# Swapping side chains on a nanobody against a phage portal protein

The target was a phage portal protein from Lysinibacillus, or possibly one domain of it: MRTLYKIDENGFMLYGEEIFLLEDELTPDDGIYVGKPLPTNELGHQLPFQKIKWDGTQWIEGETEEEKNEREAQQLLESLKPSPNEIANAELEIKIVTMLTELEVIQ

The starting binder was this nanobody, numbered sequentially along its chain: QVQLQESGGGLVQAGGSLRLSCAASGRGSKFAVVGWFRQAPGKEREFVAAIGRIGGSPKYVDSVKGRFTISRDNSKNTVYLEMNSLKPEDTAVYYCGATNTYDYDNYGPSEFDYWGQGTQVTVSS

Predicted starting complex, target first:
Amino acid sequence: MRTLYKIDENGFMLYGEEIFLLEDELTPDDGIYVGKPLPTNELGHQLPFQKIKWDGTQWIEGETEEEKNEREAQQLLESLKPSPNEIANAELEIKIVTMLTELEVIQ
Amino acid sequence: QVQLQESGGGLVQAGGSLRLSCAASGRGSKFAVVGWFRQAPGKEREFVAAIGRIGGSPKYVDSVKGRFTISRDNSKNTVYLEMNSLKPEDTAVYYCGATNTYDYDNYGPSEFDYWGQGTQVTVSS
């Protein structure tokens, strides 16, 4: 019995479409499959991929540099957004300043 | 239904050249790997060359390296074997074989699921 991983026309692995075949079973005619195991580190853990891709001989990282840059830019943008707590604190600060300003209106 | 059709065989003098074609058609004919095999009278079918649809690293039996070139035209769904510097020992029926799996560490015929009918190549001395 062996595990086959289905890939698209560009070599990207299609998540959740793995199949298991007996030695003498024919590969389905509904697509292209890879019979090579996913790579692991020395401890047996699967290597971390953003987009797992078959290059014709091995599994590689298929995320492009543009995609990586966009992902990192989006992560930076998310880290710059105020948290719900920061928004709440700013709103409270505005309320306090507004009340203090109203108390000084006789100036 | 999947079909493989070889063409381009014939008679050629030693030192000559031929170009074989393997055209694939039918539902499911976008194969992961296509290979060329050959069979001389009284001999077993032997591996000659293979090429994958993804990645362009072809593989060859040692006896044809530097003389034969396998290539793929995905727009025509056709695989070619360009044979140069032909020798009488290259005489055989040439078959194309195909599989939907990138698992070709073995180059035996049992790793390929679909076959054409073959084309005769004869190299005279």

Every structure and binding outcome here was computed, and none was measured.

## Step 1: Positions 28, 54, 55 and 102

For Gly28Thr + Ile54Asn + Gly55Asn + Tyr102Glu, the prediction was much weaker binding than the starting design's. In CDR3, the binder's Tyr102 had rested against the target's Ile7, Ile32, Val34 and Trp54, while the other replaced residues, in CDR1 and CDR2, only grazed the target. The variant could not be placed reliably. A charged glutamate may have suited that greasy patch poorly, but no swap was tested alone.

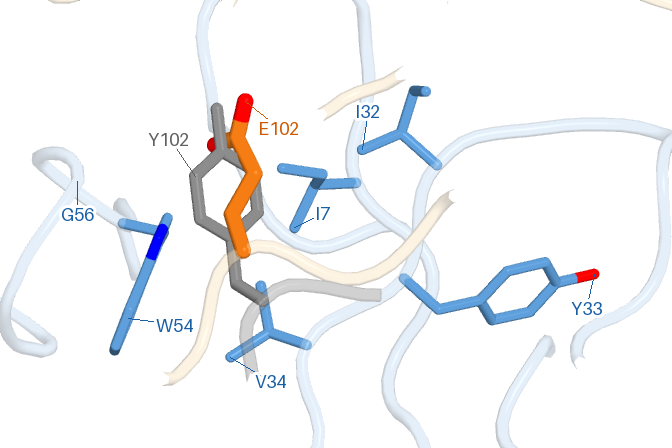
Tyr102Glu beside the target's Ile7, Ile32, Val34 and Trp54, with the old side chain gray, the new one orange and target residues blue. Each close-up shows one of several predicted models, with close polar atoms joined by dashes; the text goes by what most predictions agree on, which may be fewer bonds.

## Step 2: Positions 54 and 100

Binding was modelled for Ile54Asn + Asn100Tyr, which hurt it badly. The binder's Asn100, in CDR3, had touched the target's Thr27 and hydrogen bonded to the backbones of Pro28 and Tyr33. No trustworthy complex emerged, so the cause stayed unclear. The starting design remained the running best.

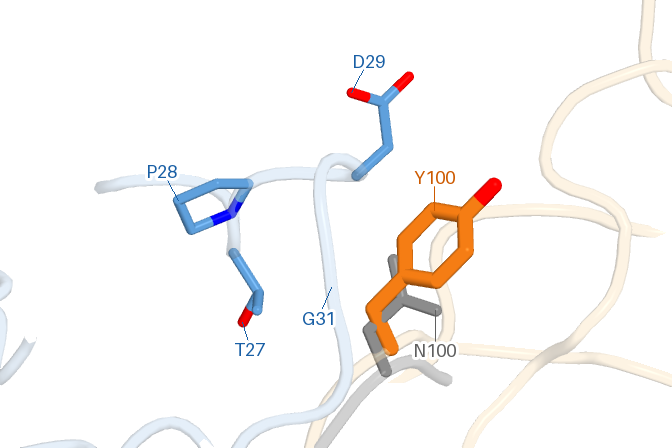
Asn100Tyr near the target's Thr27, Pro28 and Asp29.

## Step 3: Position 101

Thr101Asp probably left the binder holding the target less tightly. The binder's Thr101 had hydrogen bonded to the target's Thr27, and with aspartate there the binding position became uncertain. The target's Leu4, Tyr33 and Val34 lay nearby, so one plausible cost was taking water away from a charge in mostly nonpolar surroundings.

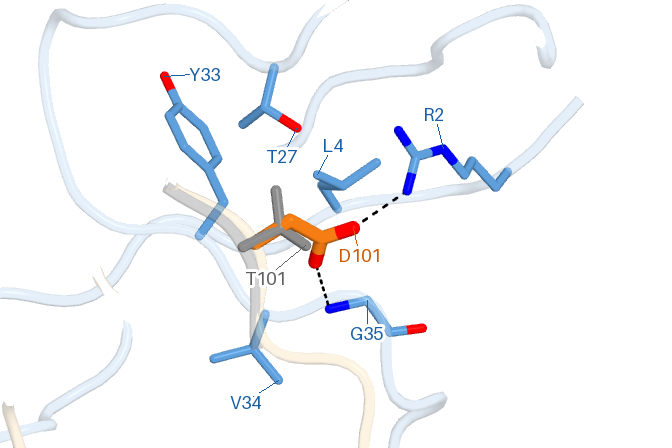
Thr101Asp among the target's Leu4, Thr27, Tyr33 and Val34.

## Step 4: Positions 53 and 101

With Arg53Leu + Thr101Val, predicted binding improved, and both swaps entered the running best. Valine has threonine's shape, with a methyl in place of the hydroxyl. The binder's Val101 gave up the hydrogen bond to the target's Thr27 and nestled against Leu4, Thr27 and Tyr33, suggesting a preference for nonpolar contact here.

Binder position 53, in CDR2, only brushed the target's Ile32 before and after, though its contribution could not be excluded. Meanwhile, the binder's Asp113 gained a hydrogen bond to the target's Thr27.

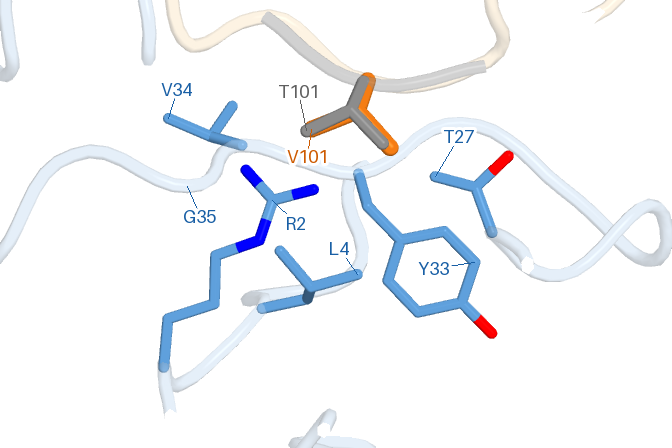
Thr101Val among the target's Leu4, Thr27, Tyr33 and Val34.

## Step 5: Position 54

Binding was computed for Ile54Leu, which neither helped nor hurt. The binder's Ile54 had leaned on the target's Glu9 and Asp55, whereas leucine only skimmed that region. A salt bridge from the binder's Lys30 to the target's Glu9 also disappeared. These contacts seemed to matter little, and the running best kept isoleucine.

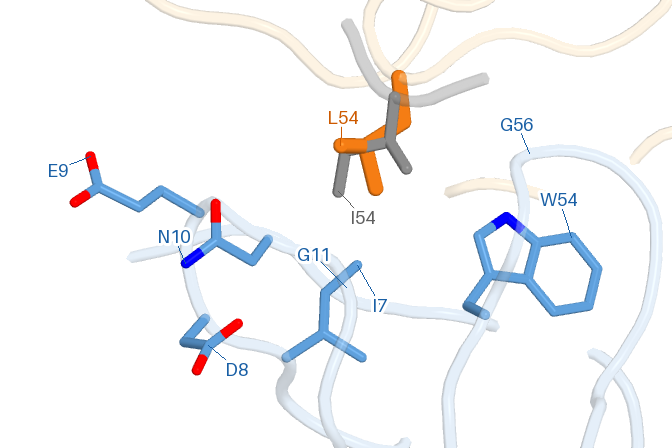
Ile54Leu near the target's Glu9, Asn10, Gly11 and Trp54.

## Step 6: Position 102

Tyr102Asn probably left the binder attached about as tightly as the running best. Asparagine lost the ring's contacts with the target's Ile7, Ile32 and Val34, but still touched Trp54 and kept the backbone hydrogen bonds to Tyr33 and Gly35. Such bonds need no particular side chain, which may explain the tolerance. New contacts from the binder's Ala32 and Ile54 may also have compensated. Tyrosine was retained.

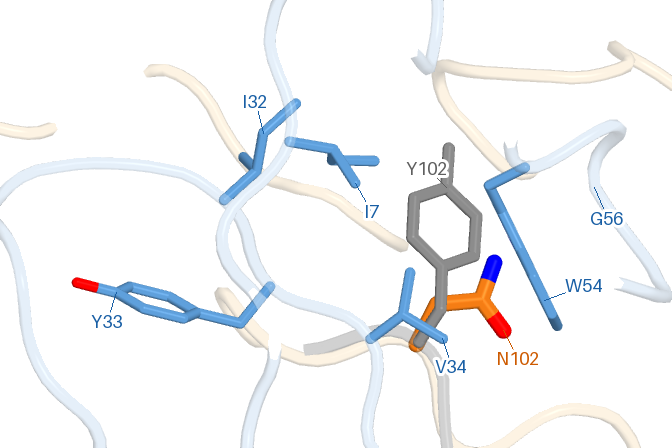
Tyr102Asn beside the target's Ile7, Ile32, Val34 and Trp54.

## Step 7: Positions 100, 103, 104 and 113

For Asn100Arg + Asp103Tyr + Tyr104Asp + Asp113Glu, all in CDR3, the prediction was stronger binding, and this became the running best. The binder's Arg100 hydrogen bonded to both the side chain and backbone of the target's Thr27 and lay along Pro28 and Asp29. Its Glu113, a carbon longer than aspartate, added a bond to that same backbone and contact with the target's Leu26.

The binder's Tyr103 traded a salt bridge with the target's Arg2 for a hydrogen bond and close contact with Arg2 and Gly35. Its Asp104 formed a salt bridge with the target's Lys36, which tyrosine had hardly reached. Any of these could have contributed.

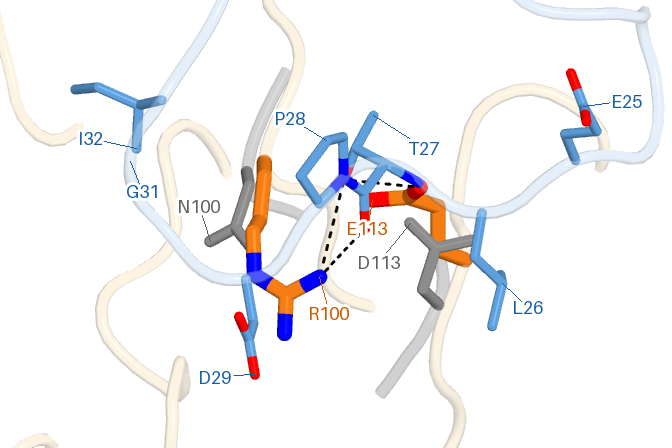
Asn100Arg + Asp113Glu along the target's Leu26, Thr27, Pro28 and Asp29.

## Step 8: Positions 100 and 104

Binding was modelled for Arg100Trp + Asp104Trp, which weakened it sharply. The swaps removed the side chains that had bonded to the target's Thr27 and Lys36, and no dependable complex was found. A bulky, rigid tryptophan probably could not mimic arginine's flexible reach, although either swap might have been responsible.

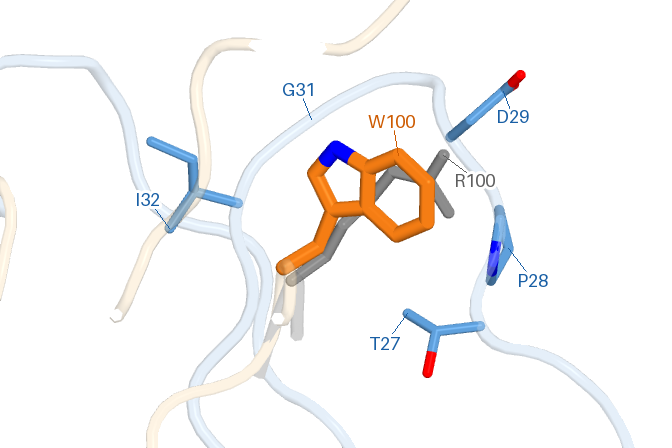
Arg100Trp near the target's Thr27, Pro28 and Asp29.

## Step 9: Positions 52, 100, 101 and 113

Gly52Thr + Arg100Tyr + Val101Gly + Glu113Asp probably loosened the binder's grip. Its Tyr100 lay against the target's Thr27, Asp29 and Ile32, but lacked arginine's hydrogen bonds to Thr27, and the shorter Asp113 lost its bonds there too. Glycine at binder position 101 gave up valine's snug fit with the target's Leu4, Thr27, Tyr33 and Val34, while the binder's Thr52 just skimmed the target's Gly56. Polar and nonpolar losses came together, so neither could be singled out.

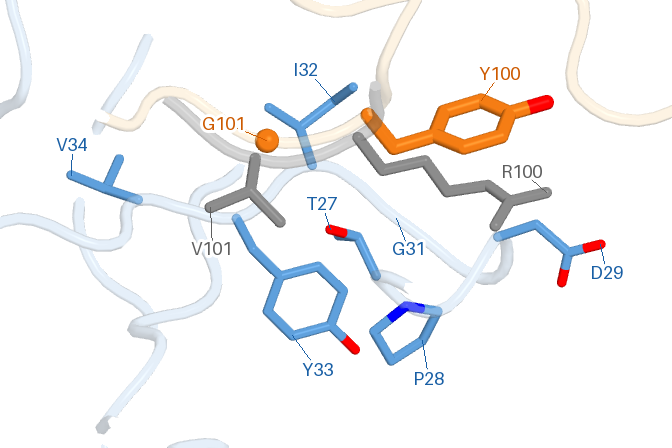
Arg100Tyr + Val101Gly near the target's Thr27, Asp29, Tyr33 and Val34.

## Step 10: Positions 54, 55, 100 and 114

With Ile54Val + Gly55Ala + Arg100Ser + Tyr114Phe, predicted binding fell steeply. In the binder's CDR2, Val54 met the target's Asn10 and Ile32, and Ala55 met Asp55. In CDR3, however, Ser100 kept only its backbone bond to the target's Tyr33, Glu113 lost its bond to the Thr27 backbone, and Phe114 made no steady contact. Serine was probably too short to replace arginine, and the new CDR2 contacts apparently did not make up the difference.

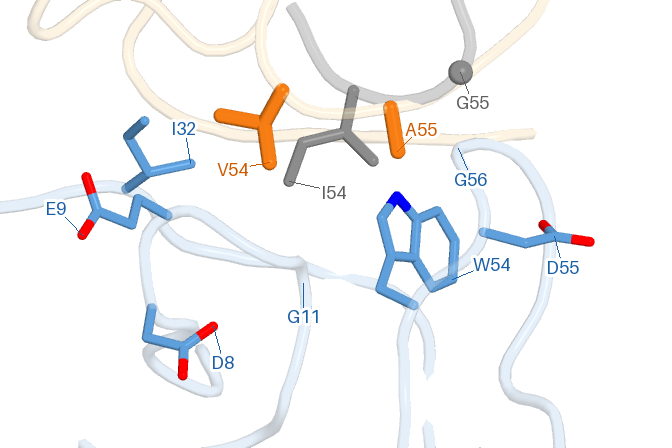
Ile54Val + Gly55Ala near the target's Ile32, Trp54 and Asp55.

## Step 11: Position 104

Binding was computed for Asp104Gln, which made little difference. Neutral glutamine lost the salt bridge and only brushed the target's Lys36. Water competes well for exposed charges, which could explain why that bridge seemed dispensable. The running best kept aspartate.

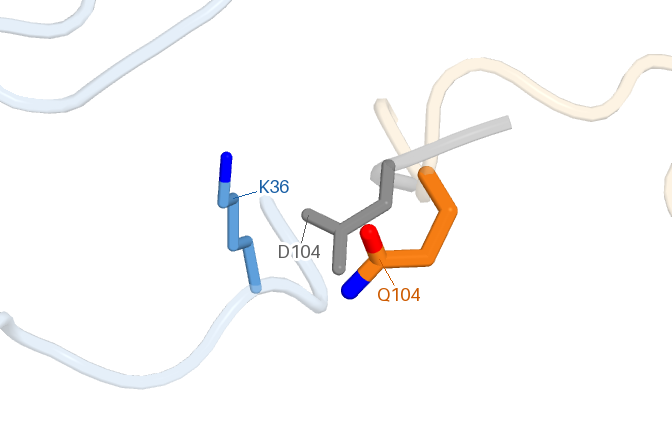
Asp104Gln beside the target's Lys36.

## Step 12: Positions 100 and 114

Arg100Lys + Tyr114Ile probably left the binder less tightly bound. Lysine preserved the positive charge and the contact with the target's Asp29, but not the hydrogen bonds to Thr27. The binder's Glu113 also lost part of its hold on the target's Thr27, and Ile114 lost tyrosine's faint touch on Leu26. This suggested that arginine's broad, hydrogen-donating tip mattered beyond its charge, though the second swap clouded the comparison.

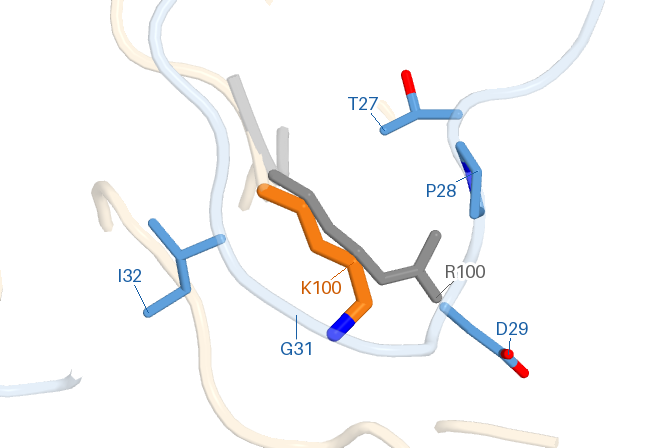
Arg100Lys near the target's Thr27, Pro28 and Asp29.

## Step 13: Positions 32 and 102

For Ala32Leu + Tyr102Lys, the prediction was essentially unchanged binding, and neither swap was kept. In CDR1, the binder's Leu32 touched the target's Ile32 as alanine had. Its Lys102 shed the contacts with the target's Ile7, Val34 and Trp54 but kept the backbone bonds to Tyr33 and Gly35. As with asparagine, backbone pairing seemed to count for more than the ring.

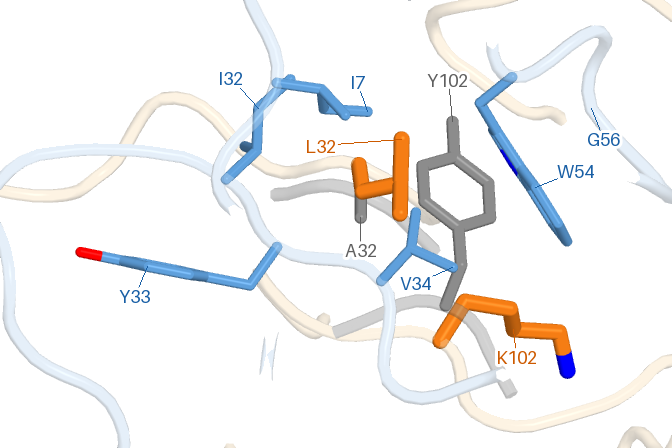
Tyr102Lys + Ala32Leu near the target's Ile7, Ile32, Val34 and Trp54.

## Step 14: Positions 28, 31, 54 and 114

Binding was modelled for Gly28Leu + Phe31Val + Ile54Gly + Tyr114Leu, which hurt it severely. The binder's Gly54 lost close contact with the target's Asp55, and its Lys30 lost the salt bridge to Glu9. The other replaced residues had only grazed the target. These modest changes did not explain so large a drop. The swaps may have disturbed the shape of the binder's own loops.

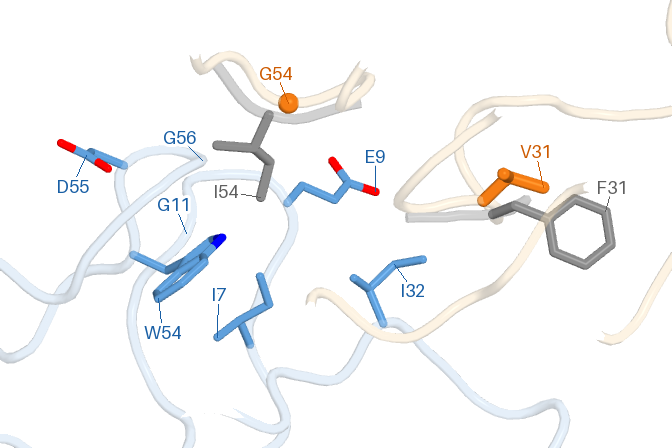
Ile54Gly + Phe31Val near the target's Glu9, Ile32 and Asp55.

## Step 15: Position 52

Gly52Arg probably left the binder holding the target more tightly, and it joined the running best. Glycine at this CDR2 position had made no steady contact, whereas arginine reached the target's Gly56. The binder's Tyr102 also regained the target's Ile32, and its Tyr114 settled against Leu26. No new salt bridge appeared, so the gain may have come from added reach and a better overall fit.

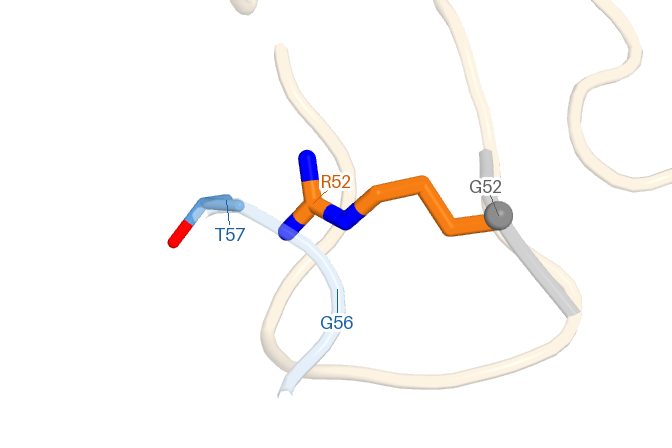
Gly52Arg beside the target's Gly56 and Thr57.

## Step 16: Positions 27 and 52

With Arg27Tyr + Arg52Glu, predicted binding became much weaker. In CDR1, the binder's Tyr27 still touched the target's Asp29 but could not form arginine's salt bridge. Its Glu52 largely withdrew from the target's Gly56, and Arg100 lost a hydrogen bond to Thr27. Removing positive charges and adding a negative one probably suited this acidic target poorly.

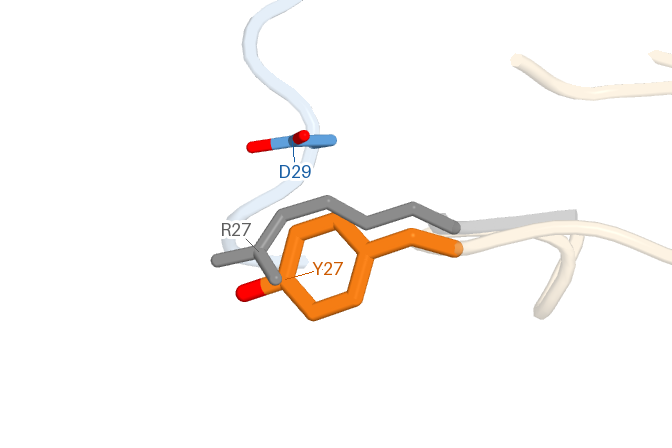
Arg27Tyr beside the target's Asp29.

## Step 17: Positions 28, 52, 102 and 113

Binding was computed for Gly28Lys + Arg52Thr + Tyr102Ile + Glu113His, which weakened it. The binder's Lys28 took over the salt bridge to the target's Asp29 from Arg27, and Ile102 kept its backbone bonds and its contacts with Val34 and Trp54. However, the binder's Thr52 scarcely reached the target's Gly56, and His113 touched Thr27 without hydrogen bonding. Since position 102 had tolerated other side chains, these last losses seemed the likelier causes.

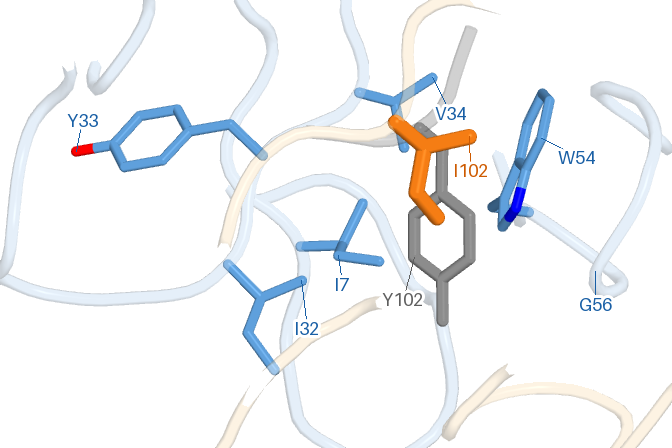
Tyr102Ile beside the target's Ile7, Ile32, Val34 and Trp54.

## Step 18: Positions 113 and 114

Glu113Leu + Tyr114Arg probably reduced the binder's affinity. Leucine's side chain could not make glutamate's hydrogen bonds to the target's Thr27, and both positions lost contact with Leu26. The binder's Arg100 also let go of the target's Thr27 backbone, and its Arg27 left Asp29. The contacts along this target loop appeared to support one another.

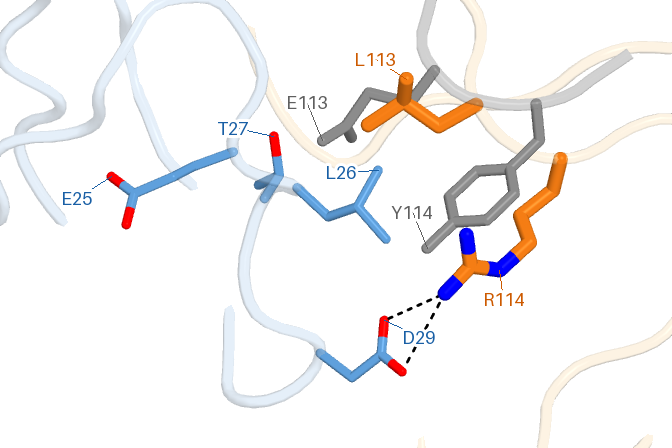
Glu113Leu + Tyr114Arg near the target's Leu26, Thr27 and Asp29.

## Step 19: Positions 31 and 100

For Phe31Leu + Arg100Ile, the prediction was far weaker binding. The binder's Ile100 touched the target's Thr27 and Asp29 and kept the backbone bond to Tyr33, but lost the hydrogen bonds to Thr27 and Pro28. Its Glu113 also lost much of its contact with that loop. Binder position 31 only brushed the target's Ile32 either way, so losing arginine was the more visible explanation, though an effect on CDR1's shape remained possible.

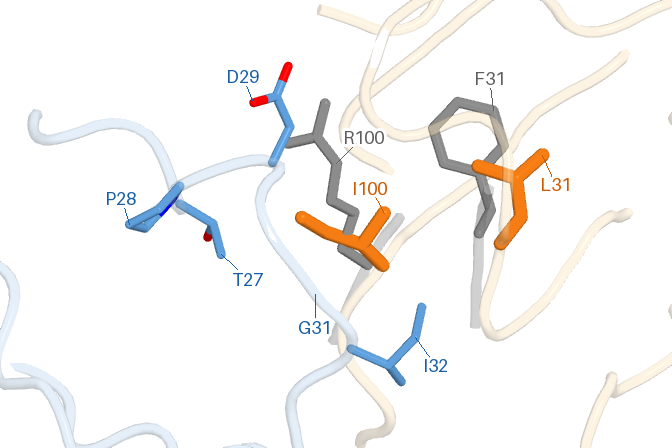
Arg100Ile + Phe31Leu near the target's Thr27, Pro28, Asp29 and Ile32.

## The final design

The overall best came from step 15 and carried Gly52Arg + Arg53Leu + Asn100Arg + Thr101Val + Asp103Tyr + Tyr104Asp + Asp113Glu. It was predicted to bind far better than the start, with moderate confidence in the modelled interface.

Its sequence was: QVQLQESGGGLVQAGGSLRLSCAASGRGSKFAVVGWFRQAPGKEREFVAAIRLIGGSPKYVDSVKGRFTISRDNSKNTVYLEMNSLKPEDTAVYYCGATRVYYDDNYGPSEFEYWGQGTQVTVSS

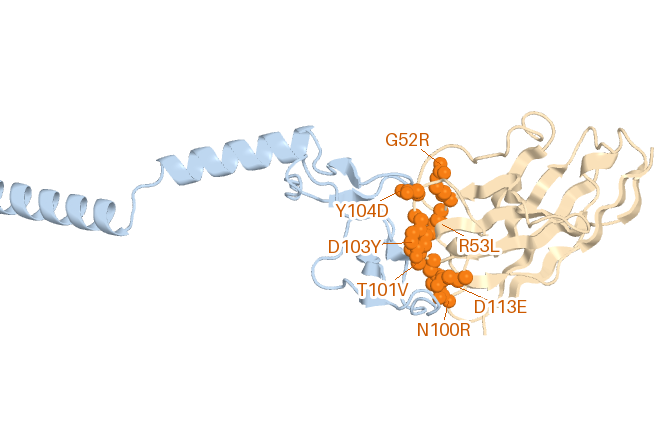
The whole final complex, with the target pale blue, the binder pale orange and side chains that differ from the start as orange spheres.

## What this target wants from a binder

The predictions favored a CDR3 that paired its backbone with the target's Tyr33 and Gly35 and hydrogen bonded to the loop around Thr27. That meant arginine at binder position 100 and glutamate at 113. Every variant replacing either fared worse, though always alongside other swaps. Binder position 101 favored a small nonpolar side chain, valine, against the target's Leu4, Thr27, Tyr33 and Val34.

Around that core, the predictions favored binder arginines at 52, reaching the target's Gly56, and at 27, pairing with Asp29. Only the former was tested alone. The binder's Tyr103 and Tyr114 added contacts with the target's Arg2 and Leu26, of uncertain individual value. There was more freedom at binder position 102, which accepted asparagine or lysine, at 104, which accepted glutamine, and at 54, which accepted leucine.

The predictions argued against aspartate at binder position 101, against trading the hydrogen bonds at 100 and 113 for nonpolar bulk, and against stripping positive charge from 27 and 52 together. They also suggested care with the binder's Phe31, since both variants that replaced it fared much worse even though it hardly met the target.